# Designing a minibinder against a bacterial DUF1330 protein

The target is a bacterial DUF1330 domain-containing protein, and its binding site is a helical surface bordered by strands and loops. The binder is a helical minibinder of 93 residues. All structures and binding effects here are computed, not measured.

Target sequence: MNGIELDPKRVLVAESQVPSGKPVTMINLVQFNDHAQYGDTFEKPCSGMEAYLQRYAPIFNEVAALEQIEGIEIVYLGNVASTILGTIDPIWDAVALVRYPTFKAFRKIIESPLYRERAEKHRKAALKAWEFIATYQP

Starting binder: SELLEELQEELLKALKKASPKLYKEFMKEYKKQVKELKENADGNISEEELQKKVDTIFFRLVFKFQFKNKEFGKEVVRLSKKYQKKAEEAARQ

The predicted pose of the binder on its target:
Amino acid sequence: MNGIELDPKRVLVAESQVPSGKPVTMINLVQFNDHAQYGDTFEKPCSGMEAYLQRYAPIFNEVAALEQIEGIEIVYLGNVASTILGTIDPIWDAVALVRYPTFKAFRKIIESPLYRERAEKHRKAALKAWEFIATYQP
Amino acid sequence: SELLEELQEELLKALKKASPKLYKEFMKEYKKQVKELKENADGNISEEELQKKVDTIFFRLVFKFQFKNKEFGKEVVRLSKKYQKKAEEAARQ
Repeated sequence: MNGIELDPKRVLVAESQVPSGKPVTMINLVQFNDHAQYGDTFEKPCSGMEAYLQRYAPIFNEVAALEQIEGIEIVYLGNVASTILGTIDPIWDAVALVRYPTFKAFRKIIESPLYRERAEKHRKAALKAWEFIATYQP
Repeated sequence: SELLEELQEELLKALKKASPKLYKEFMKEYKKQVKELKENADGNISEEELQKKVDTIFFRLVFKFQFKNKEFGKEVVRLSKKYQKKAEEAARQ
């Protein structure tokens, strides 16, 4: 199973499990590929981290602007120093806590044709592993 | 590279124009993290590897700050596209 694919059915289930119209904070645990895995495309070689920060992130911002999504906030961005308790695989590299104004705002971004056509390939090339968890404040 | 340095300079100009306050915050965080990186660096790290880590610090901060100001966020998108085209043209030469 490819842990970097978003399953549309699971996204809809997750939306039904969070309060409607309220902020959601997405927990991202990521492990980067050493080299971005673009397969047989004509993308210029780069590291996974370069693909994520220099290619994916600006396009993600462009999609958010196109969809008129405001209020996205990076709540926390950190390097993983050590996994003290948990599985030994994946070995996580970074944590990002990203707050969206609503779950629907997140959905509008990832369901945009521009995201699918331009952004998603860079995320998939950048990441070896990804844990993606929706949370909310009671 | 020369193109990467130009991109970074243009991003700093754009941030400063969009918000002098955020520019000061960015530069303070950037200088602090670069200083800590150099103080903690393994003596065996190459100059090239060190520069890649410095560049990573810069673009992590750009990622964070692009959501703090809409005008800067628009400039991040524009400049990323501009320099991607320049890099593609340079590769054809």

Initially, the binder's helix 3 lays Thr56, Phe59, Arg60, Phe63 and Phe67 against a largely hydrophobic stretch of the target, including Met49, Leu53, Ala57, Phe60 and Ile74. Helix 4 adds salt bridges, from Lys70 to target Glu70 and from Lys81 to target Glu62. Mutations always refer to the binder.

## Step 1: R60H and V76T

With R60H and V76T, predicted affinity is lower than for the starting design. Arg60, on helix 3, packs against target Leu53 and hydrogen-bonds to Asn79, while Val76, on helix 4, has no steady contact. The shorter histidine may not span that gap, but the variant cannot be placed reliably on the target.

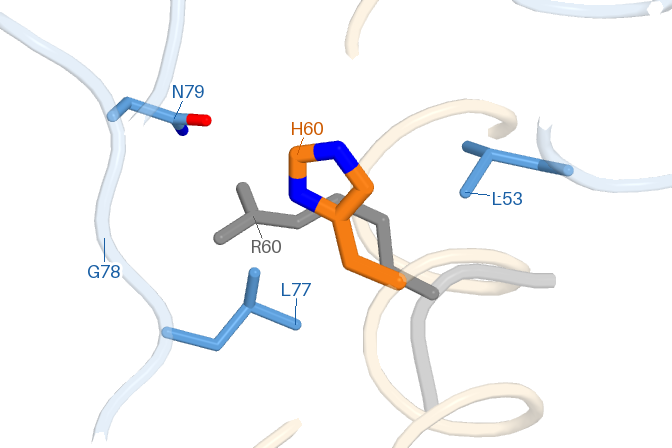
R60H beside target Leu53, Leu77 and Asn79, with the old side chain gray, the new one orange and the target's residues blue. Dashes in these pictures mark polar contacts in a single prediction; the discussion ignores those that don't recur across predictions.

## Step 2: R60Y and F67L

R60Y with F67L gives a looser predicted binder than the start. Tyrosine puts a rigid ring at position 60, and leucine removes the ring that lies on target Phe60, Ile72 and Ile74. The binding geometry is uncertain, and either change could be responsible.

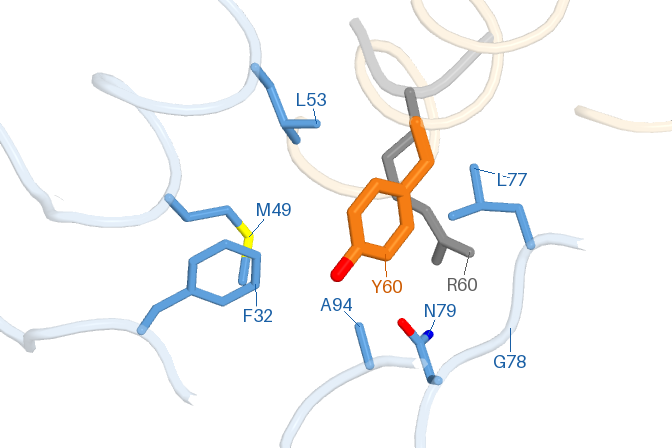
R60Y near target Met49, Leu53, Leu77 and Asn79.

## Step 3: R60D and K81N

Predicted affinity falls sharply with R60D and K81N. No dependable complex emerges, but aspartate would bring a short, charged group up to target Leu53, and asparagine cannot keep Lys81's salt bridge to target Glu62.

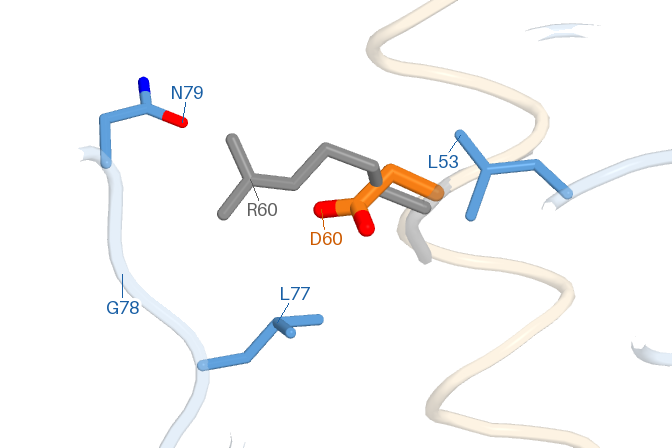
R60D, laid onto the earlier design's pose, near target Leu53, Leu77 and Asn79.

## Step 4: R60M and Q84L

R60M with Q84L is likely to benefit binding. Met60 gives up the hydrogen bond to target Asn79 but packs against Leu53, Leu77 and Gly78, suggesting that a flexible, nonpolar chain suits this patch. On helix 4, Leu84 reaches target Arg55, where glutamine had no steady partner. Binder Gln66 also gains a hydrogen bond to the backbone of target Ala57. The mutations share the credit, and both are carried forward.

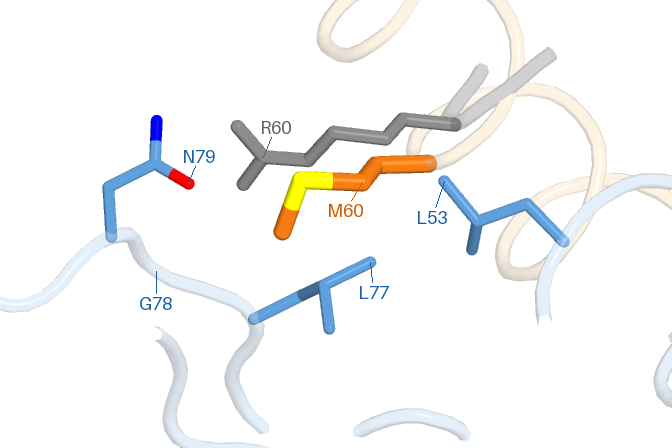
R60M with target Leu53, Leu77, Gly78 and Asn79.

## Step 5: L7K and A87S

L7K and A87S leave the modelled hold much tighter than that of the best design so far. Leu7, on helix 1, had no steady contact, whereas Lys7 hydrogen-bonds to target Gln54. On helix 4, Ala87 only grazed target Lys44, while Ser87 packs against it and forms a hydrogen bond. Binder Ser80 also picks up the backbone of target Gln54. These polar contacts plausibly secure the edge of the interface, and both mutations stay.

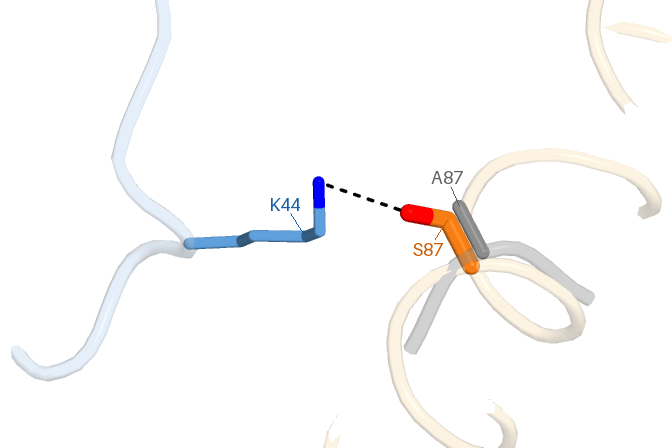
A87S beside target Lys44.

## Step 6: T56V and V76G

The computed effect of T56V and V76G is strongly detrimental. Val56 packs on target Met49 just as threonine did. Binder Val76, however, now rests on target Pro58, and glycine loses that contact while probably destabilizing helix 4. Binder Gln66 also loses its hydrogen bond to target Asn61. Glycine is the likelier culprit, though it is not tested alone.

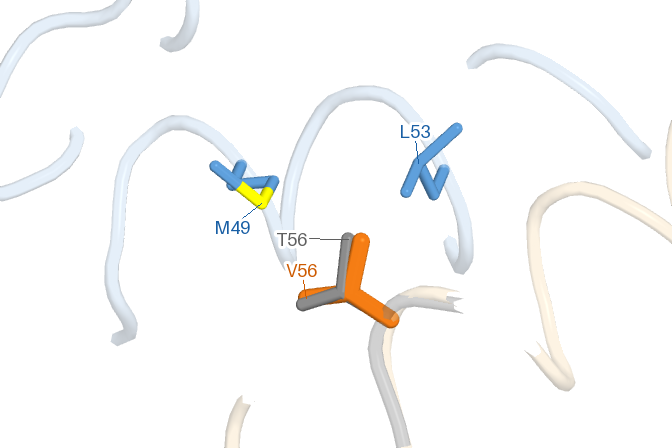
T56V with target Met49 and Leu53.

## Step 7: K7S and M60V

With K7S and M60V, predicted affinity is far below that of the best design so far. The variant has no trustworthy pose. Both side chains are shorter, so serine may fall short of target Gln54, and valine of target Leu53 and Leu77.

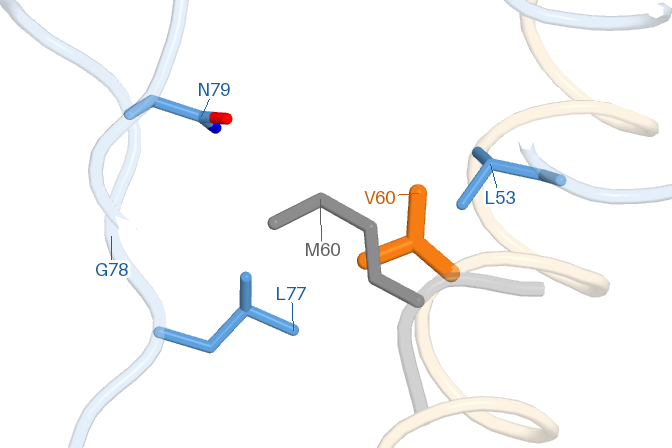
M60V near target Leu53, Leu77, Gly78 and Asn79.

## Step 8: F63M

F63M alone yields a tighter predicted binder. Phe63, on helix 3, packs on target Ala57 and Ile74; methionine keeps these and extends to Leu53 and Leu77. Its flexible chain seems to follow this hydrophobic surface better than a flat ring, enough to outweigh the hydrogen bonds to target Asn61 lost by binder Gln66 and the Gly73 backbone. Met63 joins the best design so far.

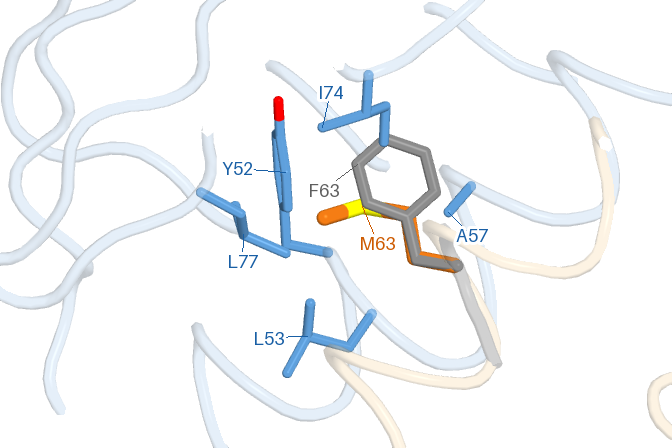
F63M among target Tyr52, Leu53, Ala57, Ile74 and Leu77.

## Step 9: K70M and K81Y

Predicted affinity stays about the same with K70M and K81Y. Both salt bridges go, but Met70 still packs on target Glu70, and Tyr81 packs on and hydrogen-bonds to target Glu62. Tyrosine also removes a positive charge near target Arg118, so gains and losses may cancel. The lysines are retained.

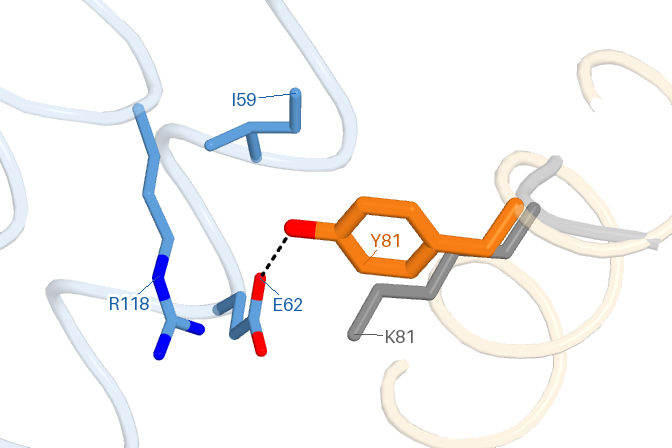
K81Y with target Ile59, Glu62 and Arg118.

## Step 10: K7R and K81R

K7R with K81R is likely to be very detrimental to binding. Arg81 keeps both the salt bridge to target Glu62 and the unfavorable proximity to Arg118, while Arg7 bonds to the backbone of target Gln54. Hydrogen bonds to target Asn61 return, but binder Phe59 loses its packing on target Leu53, and binder Ser87 and Glu88 lose theirs on target Lys44. The bulkier arginines may shift how the binder sits.

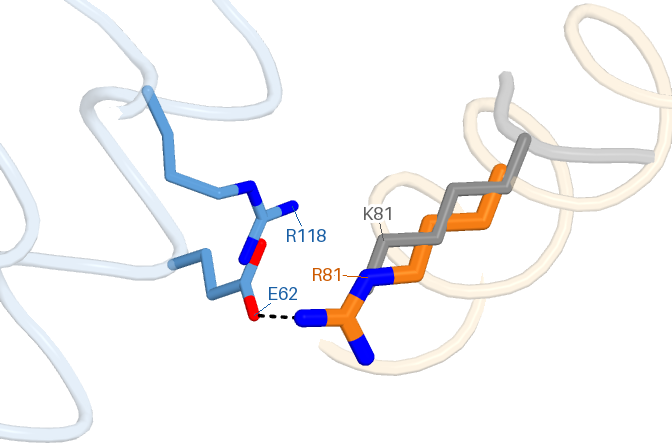
K81R with target Glu62 and Arg118.

## Step 11: Q66L

Q66L leaves the modelled hold much looser. Gln66, on helix 3, packs on target Asn61 and hydrogen-bonds to the Ala57 backbone. Leucine touches both residues but cannot make that bond. Nearby packing rearranges too, with binder Met63 trading target Leu53 for Tyr52.

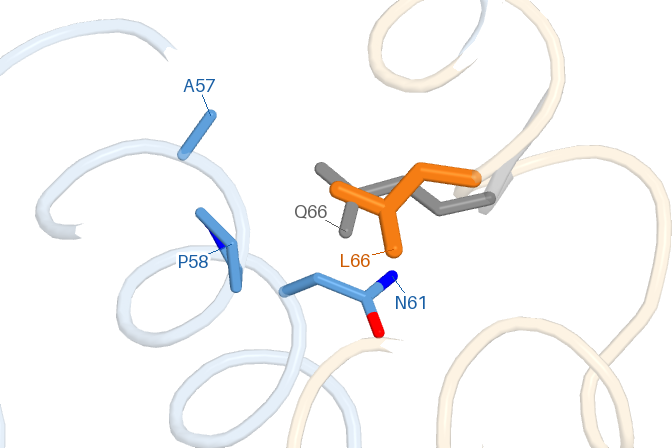
Q66L with target Ala57, Pro58 and Asn61.

## Step 12: Q66V

The predicted effect of Q66V is strongly unfavorable. Valine packs on target Asn61 but loses Ala57, and a regained bond from the binder's Gly73 backbone to Asn61 does not compensate. With two different nonpolar replacements each costly alone, glutamine's backbone hydrogen bond looks important.

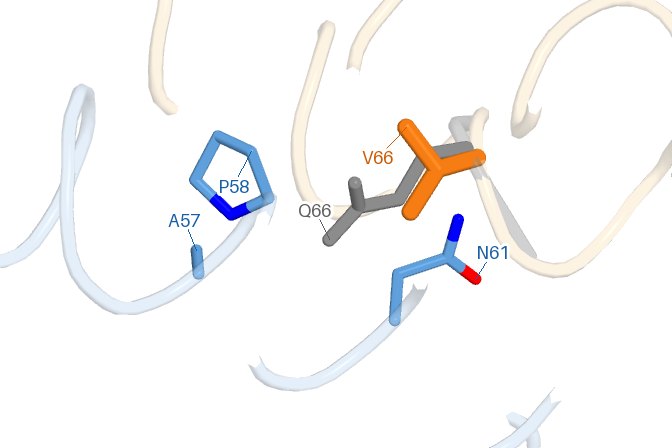
Q66V with target Ala57, Pro58 and Asn61.

## Step 13: K52E and E75A

With K52E and E75A, predicted affinity roughly matches that of the best design so far. Neither position 52 on helix 3 nor 75 on helix 4 steadily touches the target, before or after, which probably explains the tolerance. Neither mutation is kept.

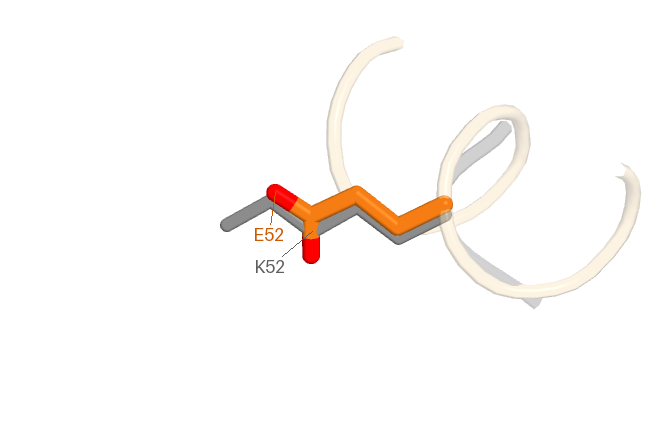
K52E, with no target residue close enough to be drawn.

## Step 14: M63L and L84W

M63L with L84W makes a far looser predicted binder. Leu63 only brushes target Leu53, Ala57, Ile74 and Leu77, where methionine packs closely. Trp84 packs on target Arg55, which Leu84 by now hardly reaches, and bonds to target Asn61 return, but binder Glu88 leaves target Lys44. Poorer central packing is a plausible cause, although tryptophan's bulk may contribute.

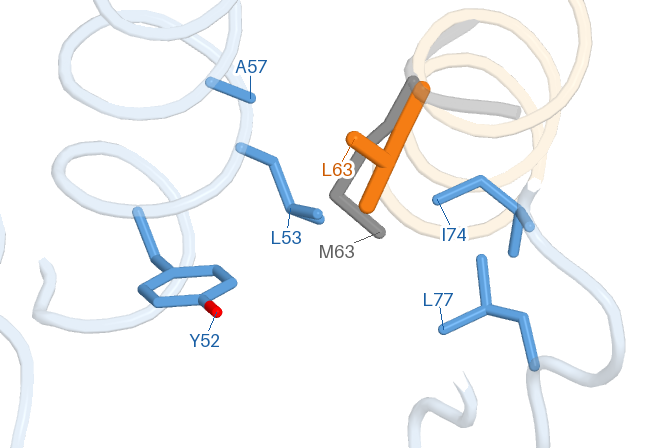
M63L among target Tyr52, Leu53, Ala57, Ile74 and Leu77.

## Step 15: Q66I and S87E

Predicted affinity drops steeply with Q66I and S87E. Ile66 keeps the packing on target Asn61 but loses the Ala57 backbone bond, echoing the other nonpolar replacements. Glu87 forms a salt bridge with target Lys44, yet also approaches the like-charged target Glu50. Position 66 could account for the loss, leaving glutamate's own effect unresolved.

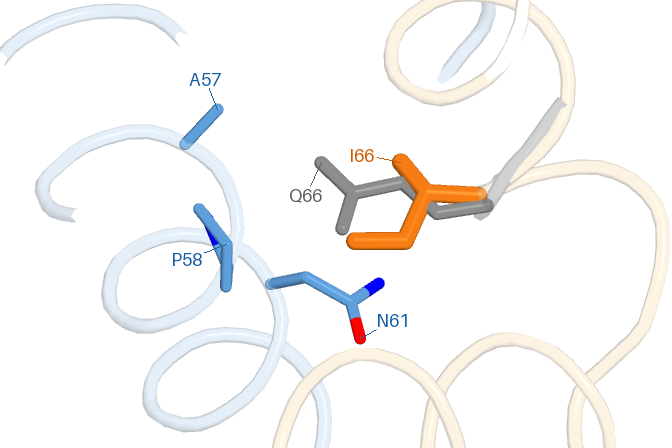
Q66I with target Ala57, Pro58 and Asn61.

## Step 16: K7R and K70L

K7R with K70L is expected to harm binding greatly. Arg7 hydrogen-bonds to target Gln54, backbone included, but Leu70 loses both the salt bridge and the packing with target Glu70 (Met70 had kept the packing). Binder Glu88 again leaves target Lys44. Both Arg7 variants fare poorly, but each has a second mutation, so the blame cannot be assigned.

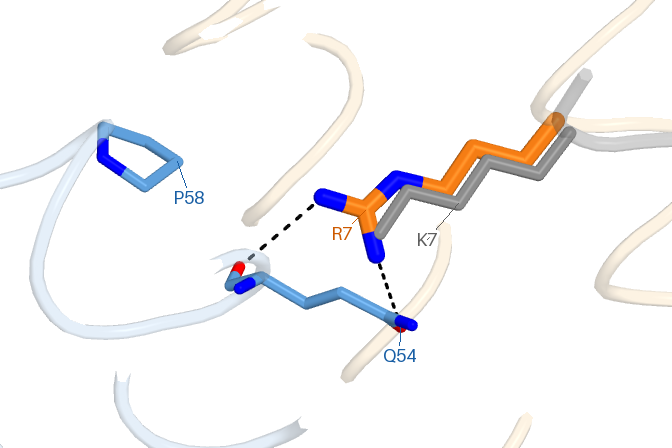
K7R with target Gln54 and Pro58.

## Step 17: S87F

S87F leaves the modelled hold looser. Phenylalanine still packs on target Lys44 but lacks serine's hydroxyl, suggesting that the hydrogen bond is worth more here than extra bulk.

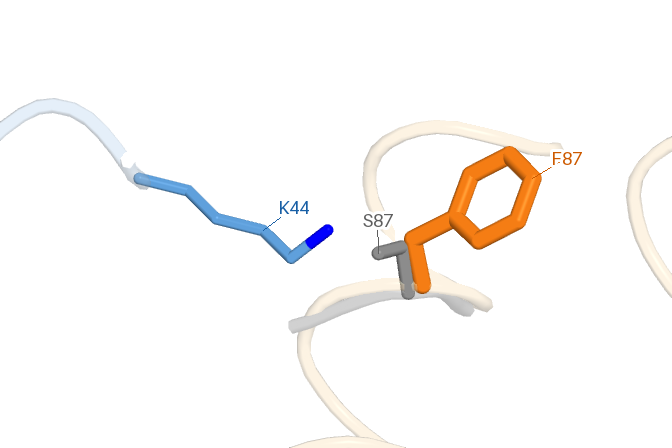
S87F beside target Lys44.

## What this target wants from a binder

The best design overall comes from step 8 and carries L7K, R60M, F63M, Q84L and A87S. It is predicted to bind far better than the start, with a confidently modelled interface.

Final binder: SELLEEKQEELLKALKKASPKLYKEFMKEYKKQVKELKENADGNISEEELQKKVDTIFFMLVMKFQFKNKEFGKEVVRLSKKYLKKSEEAARQ

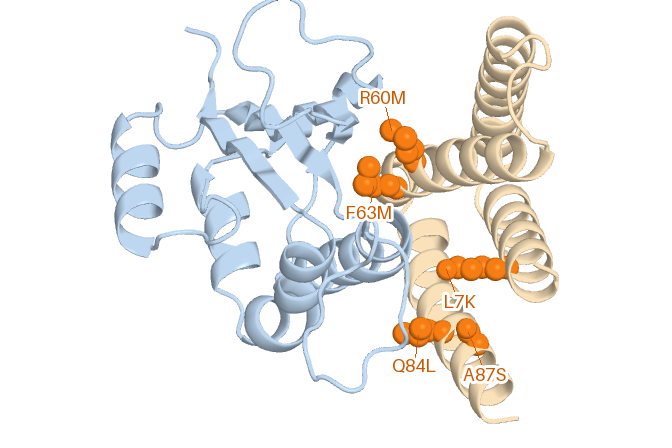
The final complex, with the target pale blue, the binder pale orange and the side chains that differ from the start as orange spheres.

The predictions favor flexible, nonpolar side chains at the center: methionines at binder positions 60 and 63 against target Leu53 and Leu77, with Met63 also covering Ala57 and Ile74. Binder Phe59, Phe67 and Val76 supply the surrounding packing.

Around that core, they favor well-placed polar groups: Gln66 for the target's Ala57 backbone, Ser87 for target Lys44 and Lys7 for target Gln54. Binder positions 70 and 81 face target glutamates and accept either the lysines or the methionine and tyrosine pair, so contact there may matter more than charge.

The clearest things to avoid, by prediction, are aliphatic replacements at 66 and phenylalanine at 87. Paired mutations also caution, less firmly, against short or ring-bearing residues at 60, leucine at 63 or 70, glycine at 76, and arginine or serine at 7.